The target is a NIPSNAP domain-containing protein from Mycobacteriales: MSVYQWRTYTLRDAQALRTYKDEIYPRHLSTAGEFGITLHGIWTSPDETDHRLYVLASYPDGADLESLEKAYMQSPGFHRDMEGMDPTCIMGVTATRLDPSTGSPLT

The starting binder is a 117-residue nanobody: QLQLVESGGGLVQAGGSMRLSCAASGFDYQWFMGWHRQAPGKQRELVAKIMGDIADDDDSVKGRFTISRDNTKNTVYLQMNSLKVEDTAVYYCAAFAERRGETRTYWGQGTQVTVSS

Here is the predicted structure of the unmutated complex.
Amino acid sequence: MSVYQWRTYTLRDAQALRTYKDEIYPRHLSTAGEFGITLHGIWTSPDETDHRLYVLASYPDGADLESLEKAYMQSPGFHRDMEGMDPTCIMGVTATRLDPSTGSPLT
Amino acid sequence: QLQLVESGGGLVQAGGSMRLSCAASGFDYQWFMGWHRQAPGKQRELVAKIMGDIADDDDSVKGRFTISRDNTKNTVYLQMNSLKVEDTAVYYCAAFAERRGETRTYWGQGTQVTVSS
């Protein structure tokens, strides 16, 4: 079964969120896939004052999440994705590990 | 103790060069490191960033500034060449980094760079 993470990225302001969600984050779809990381959904809130990007990701069964995330974020693909990004626009990142529950469509 | 310590700022004549240093300590891992600057009355702006071995400088400095990293000293450098009066600003080291399972942006105290005509 895959290992799941609910990730929330807090951006400095609405402009930073627009840049991150529209120009930067979509680049990760292919580069993360090379590491077995699947991005199941990428969302924003309809609340205009909520400057967060919400992401559901999964990792291969038995993955060491810390090691795999580190390997991905050190990869040339990830670094190319981040070209033109001011990383200090990301005020913080939280991640919650999730396991599929009975009847979950994602397993 | 968690620290980002800038050094190397000061007064320099236009056309001159200067090198800033930022030593990082107390972090479990730094995903990005970089430099920002803030001139009087202006917003803080990105100058250069480095991720692993890949350096990226902002268009505002157009190849005049070079960021580099010494992994053995956990230090990043900003080499500033062909300095102009408009480069006068407080320069801040920044890190997007992990400490005790938390990932966020950390800032140094800043170092003043003054370019005289």

The site comprises a largely helical stretch of the target, from Glu66 to Thr88, followed by Ile90 in a loop and a strand from Met91 to Val93. Initially, the binder's CDR1 lies against target Lys70, Met73 and Phe78, CDR2 meets target His79, and CDR3 reaches the strand.

Both chains are numbered sequentially, without an antibody numbering scheme, and every mutation is made in the binder, starting from the running best. All structures and binding effects described here are predictions, not experimental findings.

## Candidate 1: positions 51, 54 and 57

For the binder carrying Met51→Phe, Ile54→Tyr and Asp57→Tyr, predicted association is about on par with the starting design. Phe51 packs against target Met73, Phe78 and His79 but gives up Met82 and a backbone hydrogen bond to His79. Tyr54 adds target Pro76, while position 57 makes no lasting contact. Gains and losses may cancel, and the starting design stays.

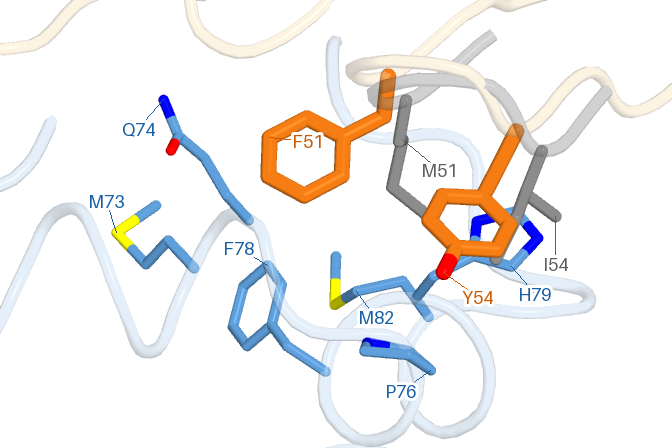
Met51→Phe and Ile54→Tyr, with old side chains gray, new ones orange, and target residues, including Met73, Phe78 and His79, blue. Dashes in these pictures mark polar contacts in a single prediction; the discussion ignores those that don't recur across predictions.

## Candidate 2: positions 31 and 105

With Trp31→Val and Thr105→Ser, the computed result is a gain in binding. Val31 keeps target Met73 but releases Lys70. Ser105 still rests on target Thr88, without threonine's hydrogen bond to the Ile90 backbone. These reduced contacts do not explain the gain. Both mutations are carried forward.

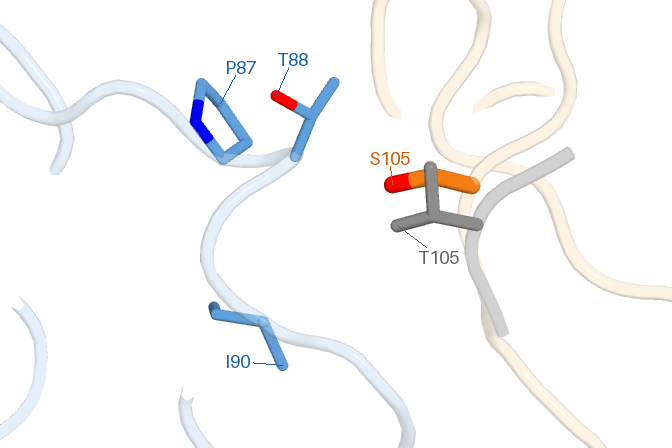
Thr105→Ser beside target Pro87, Thr88 and Ile90.

## Candidate 3: position 105

According to the structural model, Ser105→Thr decreases binding. The reversal restores the hydrogen bond to the target Ile90 backbone, so an added bond is no guarantee of improvement. Threonine's extra methyl group may fit less comfortably beside target Thr88. Ser105 stays.

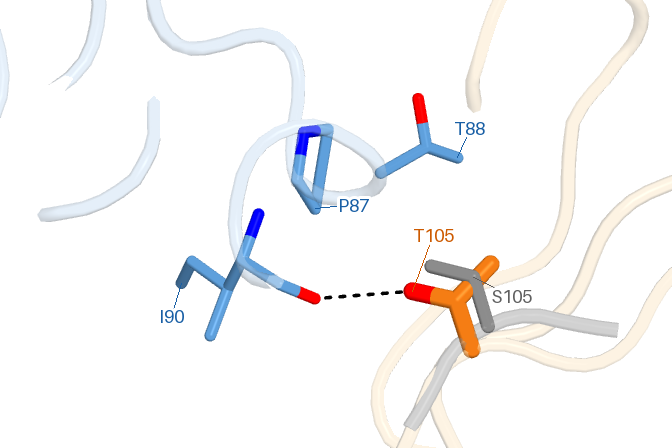
Ser105→Thr beside target Pro87, Thr88 and Ile90.

## Candidate 4: positions 52, 94 and 105

For Gly52→Tyr, Ala94→Ile and Ser105→Gly, the predicted verdict is detrimental. Tyr52 hydrogen-bonds to target Gln74, and Ile94 presses on target Thr88, which alanine only grazed. Gly105 trades packing on Thr88 for a backbone hydrogen bond with target Ile90. Glycine's flexibility may carry a cost, but no single mutation can be blamed, and none is kept.

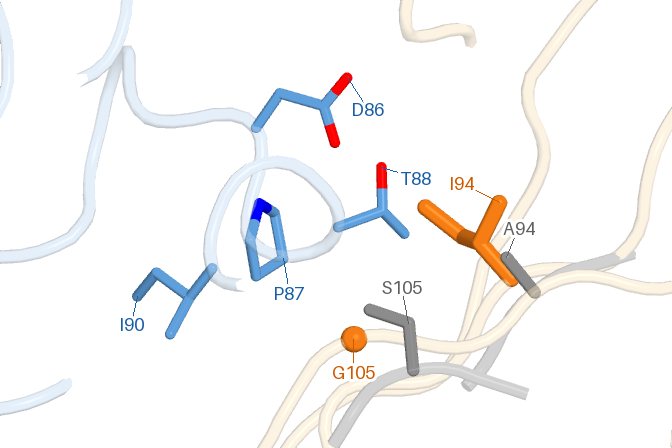
Ser105→Gly and Ala94→Ile near target Asp86, Pro87, Thr88 and Ile90.

## Candidate 5: positions 29, 31 and 98

The variant with Tyr29→Asp, Val31→His and Glu98→Tyr is predicted to bind less tightly than the running best. Tyr98 gains target Met73, Ile90 and Val93, but Asp29 largely withdraws from target Lys70 and Gln74, and His31 leaves Met73. Binder Thr103 also loses its backbone bond to target Val93. The losses apparently dominate, and the set is dropped.

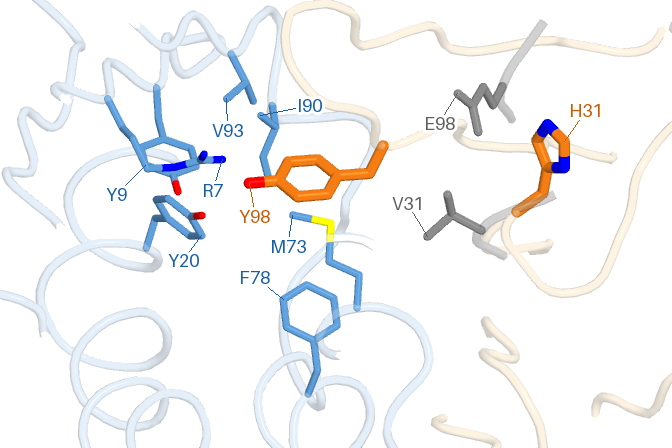
Glu98→Tyr and Val31→His near target Met73, Phe78, Ile90 and Val93, with the old binder laid onto the new pose.

## Candidate 6: position 31

When Val31→Tyr is introduced, the modelled complex is weaker. The larger ring finds only target Met73, as valine does, while binder Asp56 loses a hydrogen bond to the target Gly84 backbone. In this background, the bulk seems to buy no extra packing. Val31 stays.

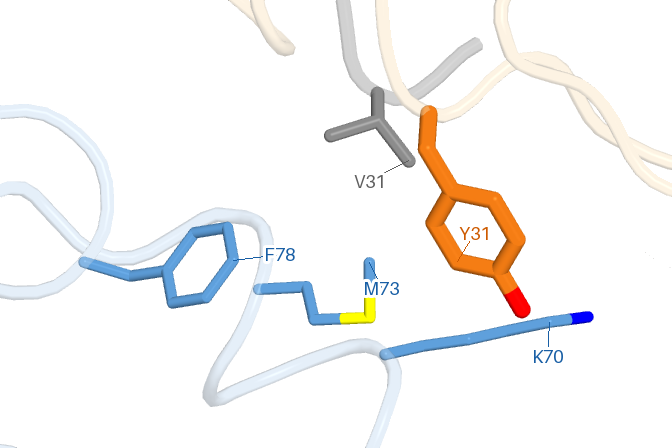
Val31→Tyr beside target Lys70, Met73 and Phe78.

## Candidate 7: positions 51, 54 and 96

For the binder carrying Met51→Gln, Ile54→Gln and Phe96→Tyr, predicted association is strongly disfavored relative to the running best. The binder cannot be placed reliably, so its new contacts are unknown. The replaced side chains are nonpolar and cover target residues including Phe78, His79, Met82, Pro87 and Ile90. Making all three more polar may undermine that packing. None is kept.

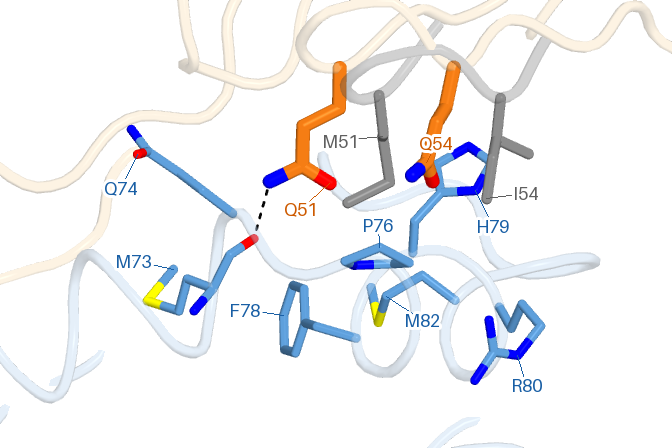
Met51→Gln and Ile54→Gln, with target residues including Phe78, His79 and Met82.

## Candidate 8: positions 31, 54 and 103

With Val31→Tyr, Ile54→Tyr and Thr103→Trp, the computed result is a gain in binding over the running best. Trp103 keeps the backbone bond to target Val93 and lays its broad ring against the hydrophobic Met73 and Val93 side chains. Tyr54 exchanges target Glu83 for Pro76 while holding His79, and binder Ser105 gains hydrogen bonds to the backbone of target Thr88 and Met91.

Tyr31, unfavorable alone, now also reaches target Phe78. Its companions may either improve its fit or outweigh its cost. All three are carried forward.

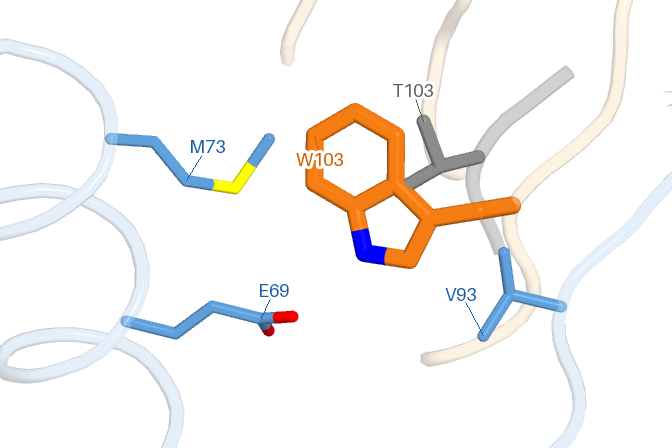
Thr103→Trp beside target Glu69, Met73 and Val93.

## Candidate 9: positions 52, 53 and 105

According to the model, combining Gly52→Ala, Asp53→Pro and Ser105→Met greatly decreases binding. Ala52 only brushes the target, and Pro53 gains target Gln74. Met105, lacking a hydroxyl, loses serine's hydrogen bonds to the backbone of target Thr88 and Ile90. That loss is a plausible cause, although proline may also strain CDR2. The running best stands.

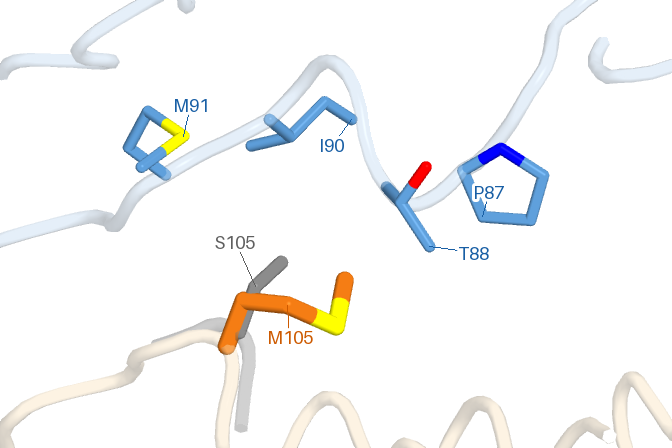
Ser105→Met beside target Pro87, Thr88, Ile90 and Met91.

## Candidate 10: position 33

For Met33→Val, the predicted verdict is beneficial. Neither side chain keeps contact with the target, so the effect is probably indirect, perhaps through the seating of the loops. Binder Glu98 gains a salt bridge to target Lys70, and binder Ser105 a hydrogen bond to the target Pro87 backbone. Val33 is carried forward.

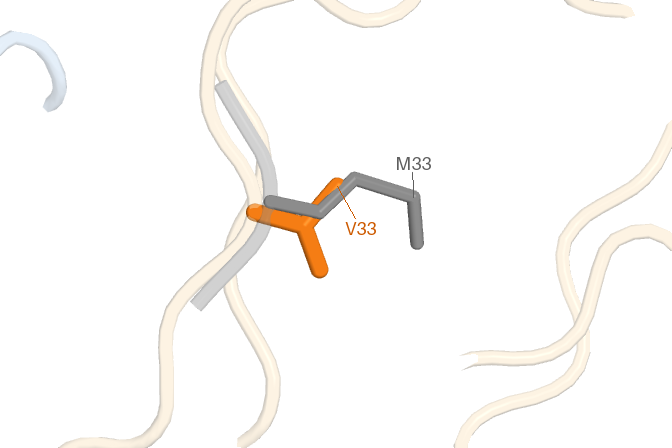
Met33→Val, with no target residue close enough to be drawn.

## Candidate 11: positions 28, 31 and 32

The variant with Asp28→Asn, Tyr31→Ala and Phe32→Asn is predicted to bind far less tightly than the running best. No trustworthy arrangement of the complex emerges. Binder Asp28 has no stable contact to lose, whereas the two rings cover target Met73, Phe78, Pro87 and Thr88, making their removal the likelier cause. The set is dropped.

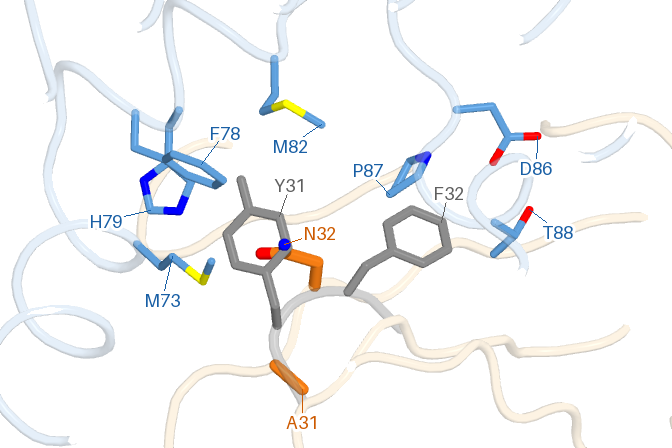
Phe32→Asn and Tyr31→Ala, with target residues including Met73, Phe78, Pro87 and Thr88.

## Candidate 12: positions 51, 52 and 98

When Met51→Glu, Gly52→Ala and Glu98→Leu are introduced, the modelled complex is tighter. Position 51 moves from target Met82 and Pro87 to His79, which binder Ala52 now also touches. Leu98 forfeits the salt bridge to target Lys70 but removes a negative charge beside target Glu66 and packs against both. A neutral side chain may suit this mixed-charge patch, though its contribution is not isolated. All three are carried forward.

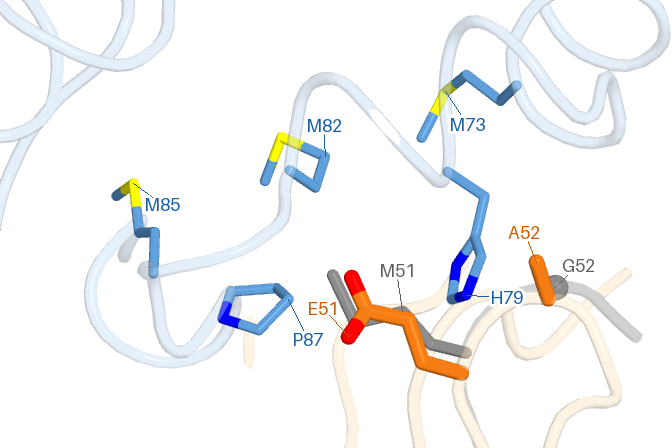
Met51→Glu and Gly52→Ala near target His79, Met82 and Pro87.

## Candidate 13: positions 51, 94 and 103

For the binder carrying Glu51→Leu, Ala94→Phe and Trp103→Tyr, predicted association is strongly disfavored. Leu51 and Phe94 add packing, but the binder shifts and its Tyr31 leaves target Phe78 and Pro87. Tyr103 retains a hydrogen bond to target Glu69 while losing Met73 and the backbone bond to Val93. Bulk at position 94 or the smaller ring at 103 may unseat CDR3. None is kept.

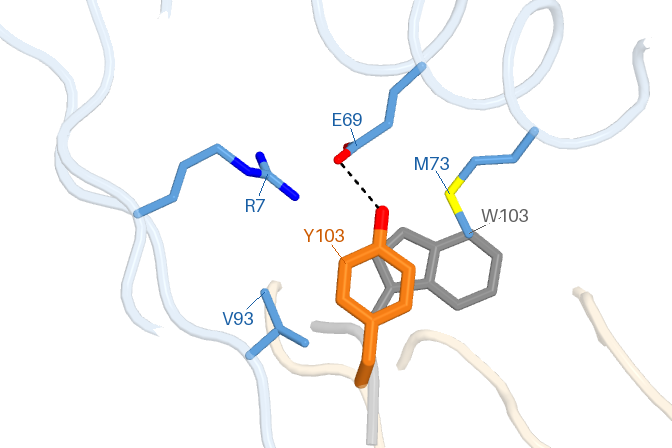
Trp103→Tyr beside target Arg7, Glu69, Met73 and Val93.

## Candidate 14: position 54

With Tyr54→Gly, the computed result is a loss in binding. Binder positions 54 and 52 both lose their packing against target His79, and a new hydrogen bond to it from binder Glu51 apparently fails to compensate. Glycine may also loosen the loop. Tyr54 stays.

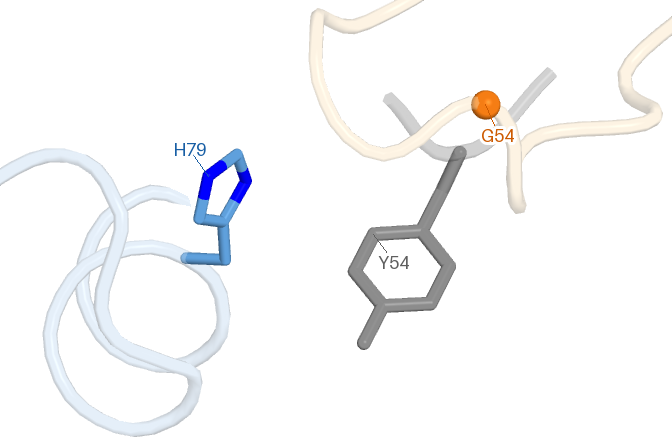
Tyr54→Gly beside target His79.

## Candidate 15: positions 51, 98 and 101

According to the model, combining Glu51→Val, Leu98→Glu and Gly101→His decreases binding. Val51 still meets target His79, although binder Ala52 no longer does. His101 hydrogen-bonds to target Glu66, but Glu98 returns a like charge to that residue's vicinity. Repulsion would be consistent with candidate 12, though position 51 changes in both. The running best stands.

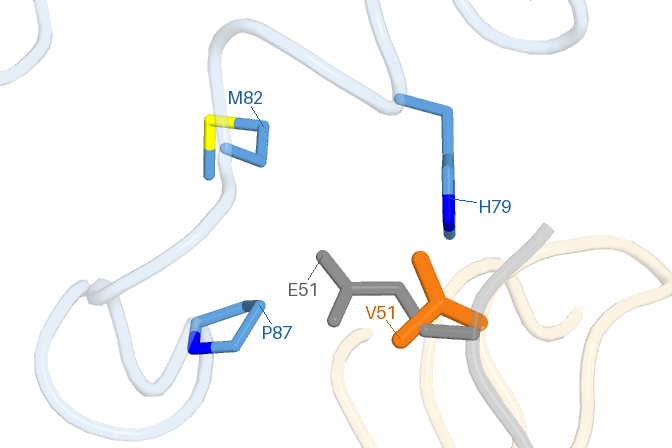
Glu51→Val beside target His79, Met82 and Pro87.

## Candidate 16: positions 29, 32 and 52

For Tyr29→Asp, Phe32→Thr and Ala52→Asn, the predicted verdict is severely detrimental. Asp29 replaces packing on target Lys70 and Gln74 with a salt bridge to Lys70. Thr32 loses target Thr88, and Asn52 swaps packing on target His79 for a hydrogen bond. Polar contacts must compete with water and may repay little of the lost packing. The set is dropped.

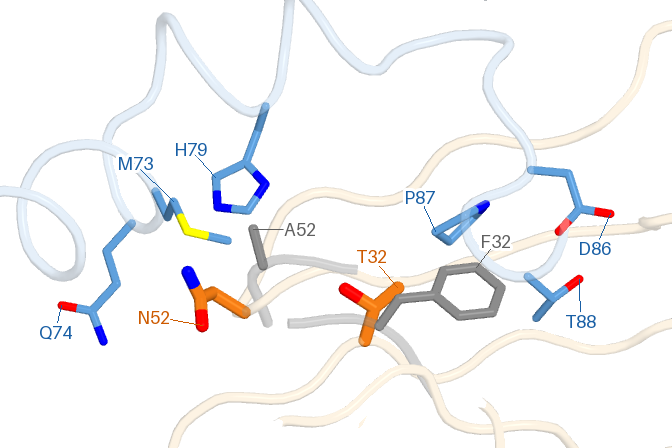
Phe32→Thr and Ala52→Asn near target His79, Pro87 and Thr88.

## What the target wants

The overall best is candidate 12, predicted to bind far better than the start and with a confidently modelled interface. It carries Trp31→Tyr, Met33→Val, Met51→Glu, Gly52→Ala, Ile54→Tyr, Glu98→Leu, Thr103→Trp and Thr105→Ser.

Its sequence is: QLQLVESGGGLVQAGGSMRLSCAASGFDYQYFVGWHRQAPGKQRELVAKIEADYADDDDSVKGRFTISRDNTKNTVYLQMNSLKVEDTAVYYCAAFALRRGEWRSYWGQGTQVTVSS

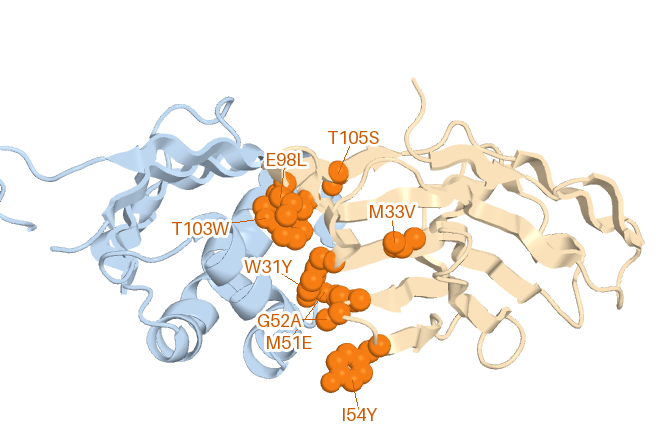
The whole final complex, with the target pale blue, the binder pale orange, and side chains that differ from the start as orange spheres.

The predictions favor broad aromatic coverage. Binder Tyr29 lies on target Lys70 and Gln74, binder Tyr31, Phe32 and Phe96 cover target Met73, Phe78, Pro87, Thr88 and Ile90, and binder Tyr54 joins Glu51 and Ala52 around target His79. In CDR3, they favor a large tryptophan at 103 and a small serine at 105, whose backbones pair with target Val93 and Met91, and probably a neutral residue at 98 beside target Glu66. Single mutations support Ser105 over threonine, Tyr54 over glycine and, away from the interface, Val33 over methionine. The other preferences rest on grouped changes, and Tyr31 is unfavorable when introduced alone.

The predictions disfavor sets that strip the CDR1 rings, enlarge position 94, replace Ser105 or return an acid to position 98, even when new hydrogen bonds or salt bridges appear in exchange.